# Design review: a nanobody against a tetracyclin repressor-like C-terminal domain

The target is a tetracyclin repressor-like C-terminal domain-containing protein from unclassified Candidatus Eisenbacteria, and the binder is a nanobody. Both the structures and the binding outcomes below were computed from predicted interfaces; nothing here has been measured at the bench. Residues are numbered sequentially along each chain as shown.

Target sequence: MDDPEHDFWHAVDAIRERDPRYRREAYAFLMAALGHAVASLPAERRMDPQRRHLSGGELVDGAVALARREFGVMAPTVFREWGVTRAEDLGVMVFQLVEAGQLSARPEDRLEDFAGGPDLLERLGDEARTGPGPARA

Starting nanobody: QVQLVQSGGGLVQAGGSLRLSCAASVRLSVFEWTGWYRQAPGKQRELVADILNDGGTLYADSGKGRFTISRDNAKNTVYLQMNRLKPEDTAVYYCHAEGGLSGMPPAWGQGTQVTVSS

The starting design was modelled against a site built from several helices and the loops beside them, and all three of its binding loops took part. In CDR1, the binder's Arg27 hydrogen-bonded to target Gln102, Val30 and Phe31 lay near target Ser104, and Glu32 and Trp33 reached target Val38. In CDR2, Asp50 formed a salt bridge with target Arg52, while Leu52 and Leu58 added nonpolar contacts. In CDR3, Glu98 also paired with target Arg52, Gly100 and Ser102 bonded to the backbone of target Leu54, and Leu101 sat in a largely nonpolar pocket lined by target Leu34, Leu54, Leu59, Val94 and Ala105. Met104 covered target Ser104, Ala105 and Arg106. Framework residues Tyr37 and Leu47 touched target Pro49 and Met47.

## 1. Phe31 to Lys

The Phe31 to Lys swap was predicted to leave the binder's hold on the target much looser than in the working design, which here was the starting nanobody. Phe31, in CDR1, had rested against target Ser104. With Lys there, the model settled on no reliable placement, so the new contacts are unknown. The likely cost was the loss of a broad aromatic side chain in exchange for a charged, flexible one. Phe31 stayed.

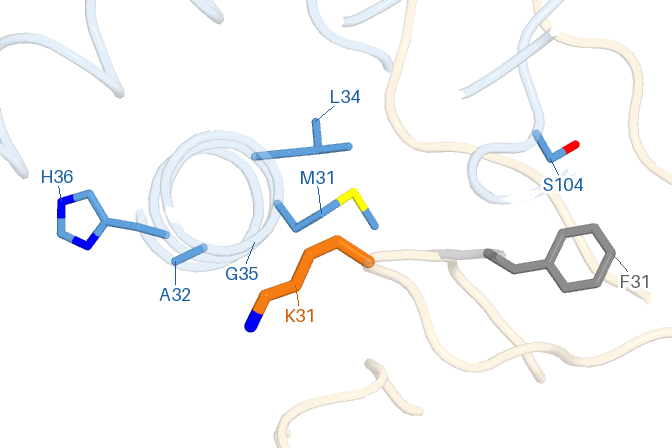
Phe31 to Lys laid onto the earlier design's pose, with the old side chain gray, the new one orange, and target Met31, Ala32, Leu34, Gly35, His36 and Ser104 blue. In every panel, a dashed line is a polar contact in that particular model; only those that persist from model to model count as bonds in the text.

## 2. Gly100 to Met

Judged against the working design, the Gly100 to Met mutant's predicted hold on the target was much looser. Gly100 lies in CDR3, where its backbone had hydrogen-bonded to the backbone of target Leu54. The mutant gave no dependable pose, so whether that bond survived cannot be said. Glycine has no side chain beyond a hydrogen, and the bulk of Met probably did not fit so close to the target. Gly100 was kept.

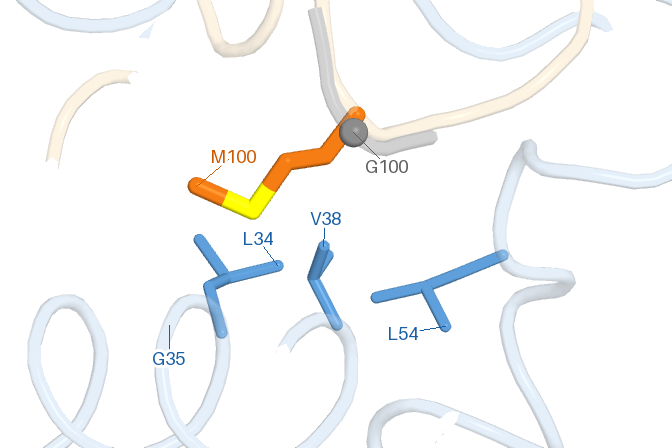
Close-up of Gly100 to Met, with target Leu34, Gly35, Val38 and Leu54.

## 3. Glu32 to Val

Against the target, Glu32 to Val made for a worse binder, by prediction. Glu32, in CDR1, had lain against target Leu34 and Val38, two nonpolar residues that might seem to welcome Val. The mutant's placement was too uncertain to read, however, and the earlier contacts do not explain the loss. The working design kept Glu32.

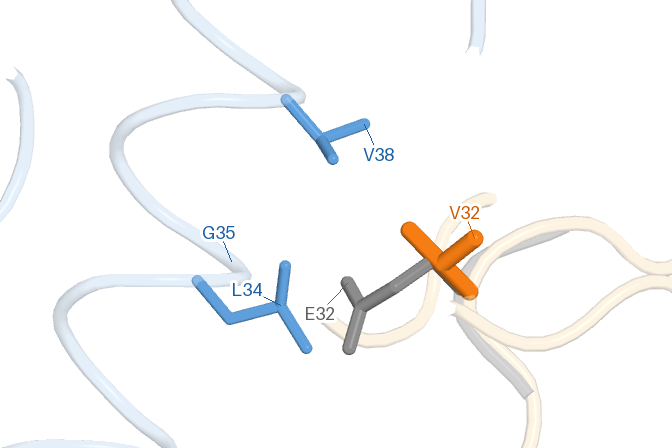
Glu32 to Val laid onto the earlier design's pose, with target Leu34, Gly35 and Val38.

## 4. Ser102 to Lys

The Ser102 to Lys swap was predicted to leave the binder's hold on the target tighter than in the working design. In CDR3, Ser102 had bonded to target Leu54 twice: backbone to backbone, and from its side chain to the Leu54 backbone. Lys102 kept the first bond and gave up the second, but its side chain now lay across target His53 and Leu54. The longer side chain's extra contact surface may account for the gain. Lys102 was carried forward.

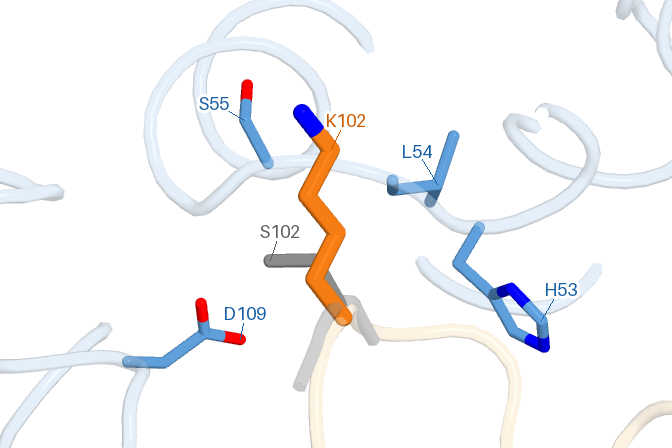
Close-up of Ser102 to Lys, with target His53, Leu54, Ser55 and Asp109.

## 5. Trp33 to Tyr

Judged against the working design, the Trp33 to Tyr mutant's predicted hold on the target was firmer. Trp33, in CDR1, had covered target Val38, Arg46 and Arg52. Tyr33 kept all three contacts and added a side-chain hydrogen bond to the backbone of target Arg52. Elsewhere, binder Leu52 lost its contact with target Ala39, and Leu101 lost its contact with target Ala105. A smaller aromatic may simply suit this spot better, though the contacts do not settle the matter. Tyr33 joined the working design.

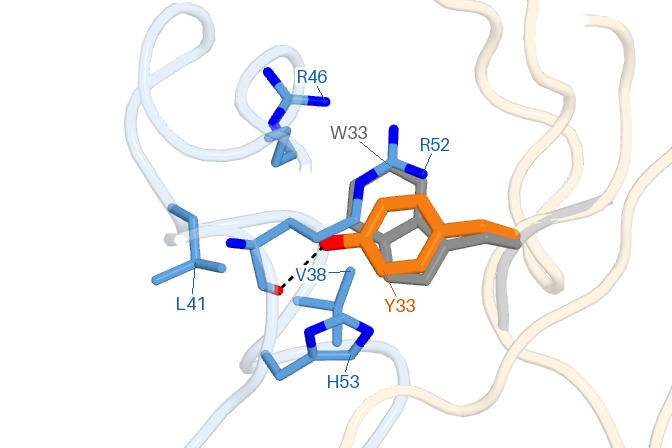
Close-up of Trp33 to Tyr, with target Val38, Leu41, Arg46, Arg52 and His53.

## 6. Tyr33 to Arg

Against the target, Tyr33 to Arg made for a much worse binder, by prediction. The swap replaced the aromatic that had covered target Val38, Arg46 and Arg52 and bonded to the Arg52 backbone. No trustworthy pose came back for Arg33. Placing a positive charge beside two target arginines probably caused repulsion, and the aromatic surface was lost as well. Tyr33 remained.

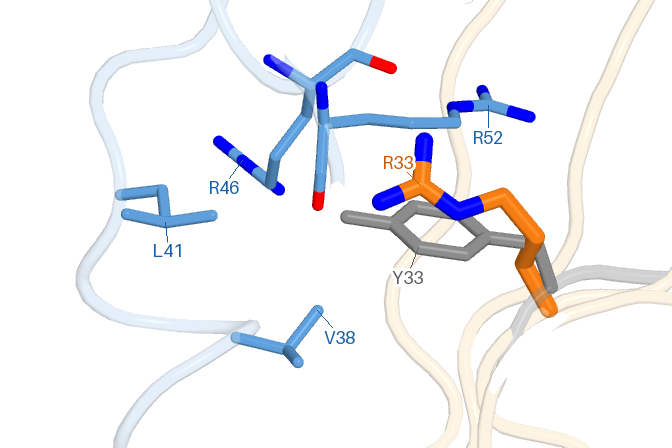
Tyr33 to Arg laid onto the earlier design's pose, with target Val38, Leu41, Arg46 and Arg52.

## 7. Met104 to Glu

The Met104 to Glu swap was predicted to leave the binder's hold on the target tighter than in the working design. Met104, late in CDR3, had touched target Ala105 and Arg106. Glu104 kept only the contact with Arg106, while the neighboring binder Leu101 regained its contact with target Ala105. The negative charge of Glu is a natural match for the positive charge of Arg106, which may be why the swap helped. Glu104 was carried forward.

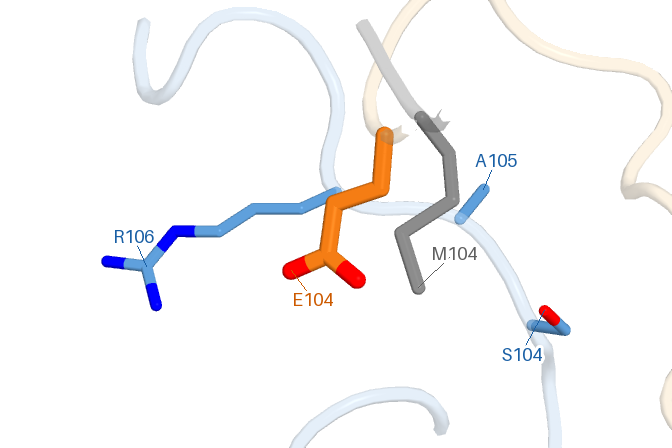
Close-up of Met104 to Glu, with target Ser104, Ala105 and Arg106.

## 8. Gly99 to Ile

Judged against the working design, the Gly99 to Ile mutant's predicted hold on the target was much looser. The backbone of Gly99, in CDR3, had hydrogen-bonded to target His53. Ile99 lost that bond and lay against target Leu103 instead, and the whole binder shifted. In CDR1, Arg27 lost its hydrogen bond to target Gln102, and Val30 lost both its packing and its backbone bond with target Ser104. The added bulk probably forced the shift. Gly99 stayed.

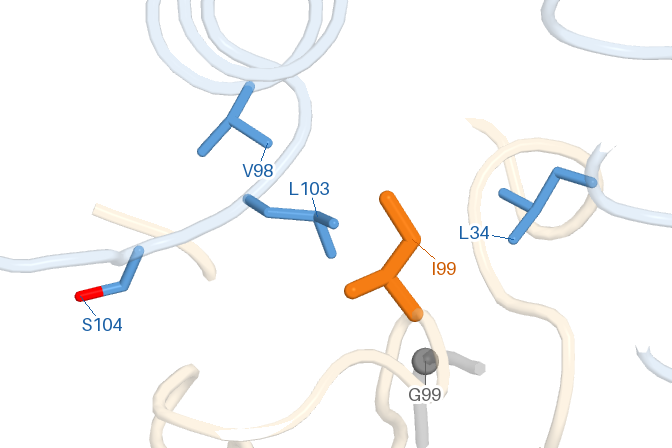
Close-up of Gly99 to Ile, with target Leu34, Val98, Leu103 and Ser104.

## 9. Val30 to Asn

Against the target, Val30 to Asn made for a worse binder, by prediction. Val30, in CDR1, had packed against target Gln102, Leu103 and Ser104 while its backbone bonded to that of Ser104. Asn30 kept the backbone bond and gained a side-chain hydrogen bond to the backbone of target Gly101, but the packing was gone. Binder Arg27 also picked up a salt bridge with target Asp7. These gains evidently did not make up for the loss, perhaps because a polar side chain is a poorer partner for Leu103. Val30 was kept.

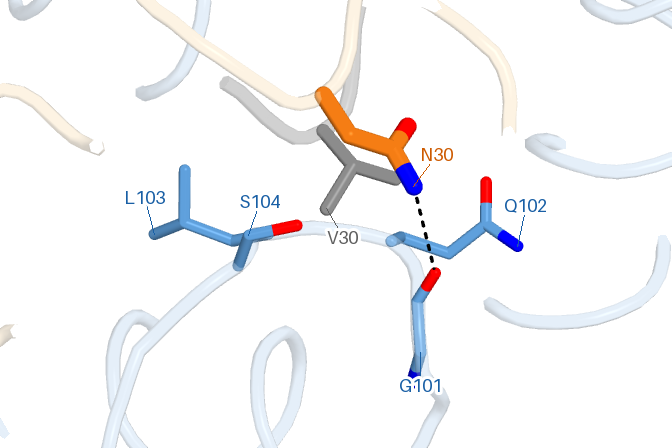
Close-up of Val30 to Asn, with target Gly101, Gln102, Leu103 and Ser104.

## 10. Ser29 to Thr

The Ser29 to Thr swap was predicted to leave the binder's hold on the target as it was in the working design. Ser29 sits in CDR1 at the edge of the interface, with only marginal contact with target Met31 and Gln102. Thr29 was placed the same way. One extra methyl group on a side chain so loosely engaged had little to act on. The working design kept Ser29.

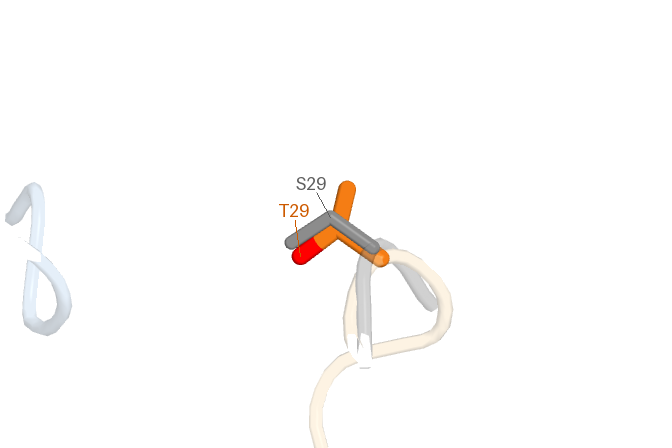
Close-up of Ser29 to Thr, with no target residue close enough to be drawn.

## 11. Asn53 to Arg

Judged against the working design, the Asn53 to Arg mutant's predicted hold on the target was firmer. Asn53, in CDR2, had made no steady contact with the target. Arg53 packed against target Met31 and hydrogen-bonded through its side chain to the Met31 backbone. Binder Arg27 also gained a salt bridge with target Asp7. The longer side chain probably helped by reaching a surface that Asn had left unused. Arg53 joined the working design.

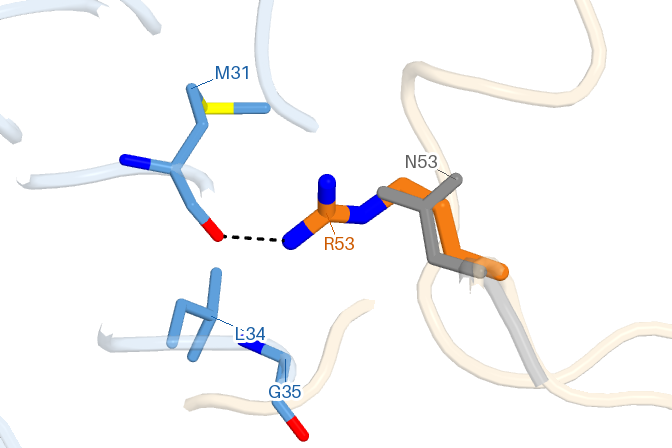
Close-up of Asn53 to Arg, with target Met31, Leu34 and Gly35.

## 12. Asp50 to Tyr

Against the target, Asp50 to Tyr made for a much worse binder, by prediction. Asp50, in CDR2, had held target Arg52 in a salt bridge. Tyr carries no charge with which to replace it, and the model found no convincing pose for the mutant. Losing the charge pair is the likeliest reason for the drop. Asp50 remained.

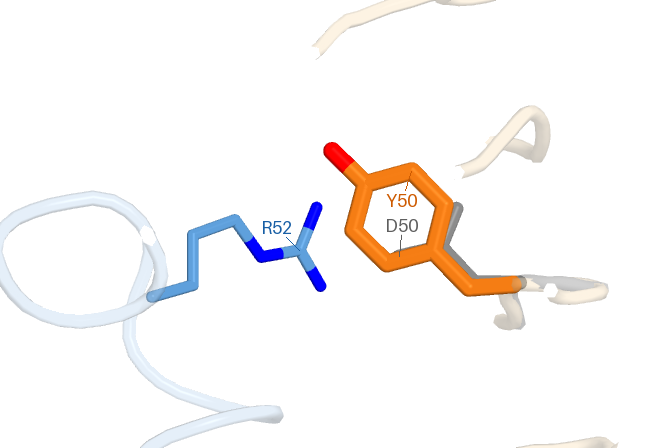
Asp50 to Tyr laid onto the earlier design's pose, with target Arg52.

## 13. Arg27 to Lys

The Arg27 to Lys swap was predicted to leave the binder's hold on the target as it was in the working design. Arg27, in CDR1, had by now packed against target Pro4 and formed a salt bridge with target Asp7. Lys27 gave up both and hydrogen-bonded to target Gln102 instead, while binder Leu101 lost its contact with target Ala105. The new bond may have offset the losses, or these contacts may count for little. Arg27 stayed.

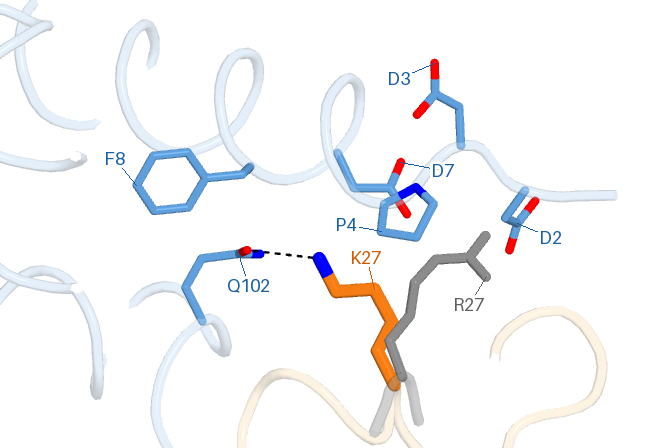
Close-up of Arg27 to Lys, with target Asp2, Asp3, Pro4, Asp7, Phe8 and Gln102.

## 14. Tyr33 to Phe

Judged against the working design, the Tyr33 to Phe mutant's predicted hold on the target was neither firmer nor looser. Phe33 kept the packing against target Val38 and Arg52 but, having no hydroxyl, lost the hydrogen bond to the Arg52 backbone. That bond therefore seems to add little here, and the aromatic ring may be what matters. Tyr33 was kept.

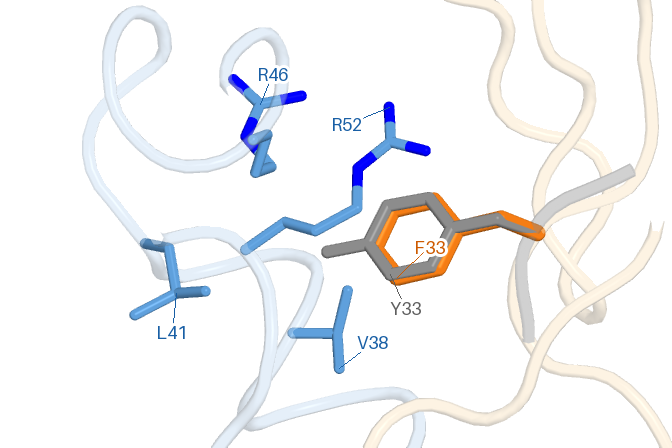
Close-up of Tyr33 to Phe, with target Val38, Leu41, Arg46 and Arg52.

## 15. Arg27 to Asn

Against the target, Arg27 to Asn made for an unchanged binder, by prediction. Asn27 still packed against target Pro4 and traded the salt bridge with target Asp7 for a hydrogen bond to the same residue. As Asn is uncharged, a positive charge at this CDR1 position does not appear essential. The working design kept Arg27.

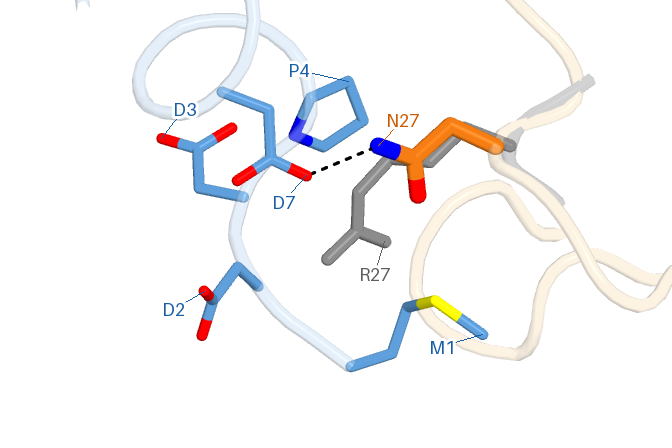
Close-up of Arg27 to Asn, with target Met1, Asp2, Asp3, Pro4 and Asp7.

## 16. Ser29 to Tyr

The Ser29 to Tyr swap was predicted to leave the binder's hold on the target as it was in the working design. Where Ser29 had hardly engaged the target, Tyr29 packed against target Pro4, Phe8 and Gln102 and hydrogen-bonded to Gln102 and to the Phe8 backbone. The contacts do not explain why so many additions brought no predicted gain. Ser29 stayed.

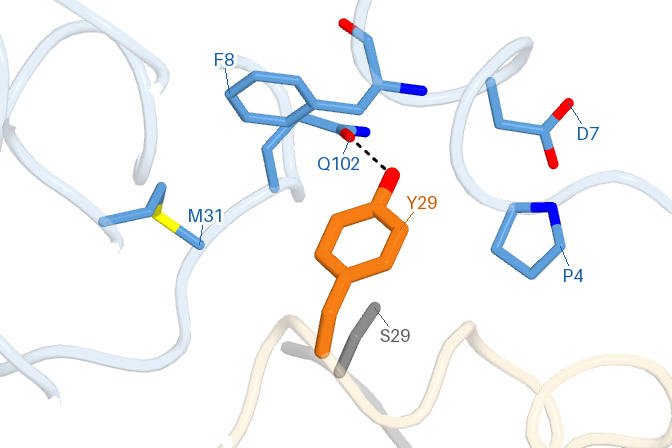
Close-up of Ser29 to Tyr, with target Pro4, Asp7, Phe8, Met31 and Gln102.

## 17. Asp50 to Phe

Judged against the working design, the Asp50 to Phe mutant's predicted hold on the target was looser. The salt bridge with target Arg52 disappeared, and Phe50 packed against target Arg46. Binder Tyr33 also gained contact with Arg46, and binder Tyr37 a hydrogen bond to Arg52. These did not make up the difference, probably because no negative charge was left at position 50 to pair with Arg52. Asp50 was kept.

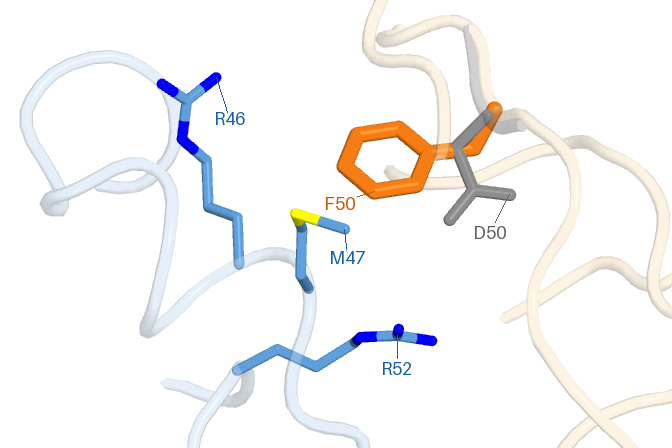
Close-up of Asp50 to Phe, with target Arg46, Met47 and Arg52.

## The final design and what this target wants

The best design overall was the working design as it stood after Asn53 to Arg. It differs from the starting nanobody by Trp33 to Tyr, Asn53 to Arg, Ser102 to Lys and Met104 to Glu, and its predicted binding was far better than the start's.

Final nanobody: QVQLVQSGGGLVQAGGSLRLSCAASVRLSVFEYTGWYRQAPGKQRELVADILRDGGTLYADSGKGRFTISRDNAKNTVYLQMNRLKPEDTAVYYCHAEGGLKGEPPAWGQGTQVTVSS

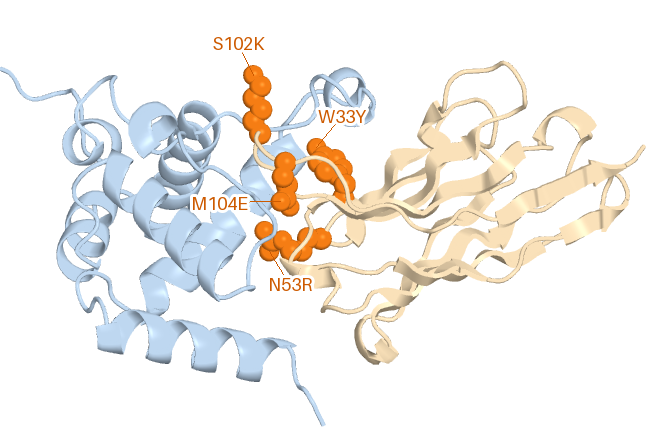
The whole final complex, with the target pale blue, the binder pale orange, and the side chains that differ from the start shown as orange spheres.

The predictions favor a binder that answers this target's positive charges with negative ones. Asp50 is the clearest case: it pairs with target Arg52, and both uncharged aromatics tried there were predicted to be worse. Glu98 pairs with the same arginine but was never varied. Glu104, near target Arg106, improved on Met. Glu32 also looks worth keeping, although its contacts do not show why and only Val was tried.

Position 33 wants a modest aromatic. Tyr was predicted to be better than Trp, Phe matched Tyr, and Arg, set beside target Arg46 and Arg52, was heavily penalized. At position 31, Phe was strongly preferred to Lys, and at position 30, nonpolar Val to polar Asn.

In CDR3, Gly99 and Gly100 are best left alone, since a large side chain at either was predicted to do great harm. Leu101, untested, fills the nonpolar pocket and is a sensible residue to preserve. Long side chains helped where they could lie along the surface: Lys102 over target His53 and Leu54, and Arg53 against target Met31.

Positions 27 and 29 look tolerant. Lys and Asn at 27, and Thr and Tyr at 29, all left predicted binding about level, even when the contacts changed considerably. More contacts alone are therefore a weak guide at this edge of the site. The predictions favor protecting the charge pairs, the CDR1 aromatics and the CDR3 glycines before looking for gains there.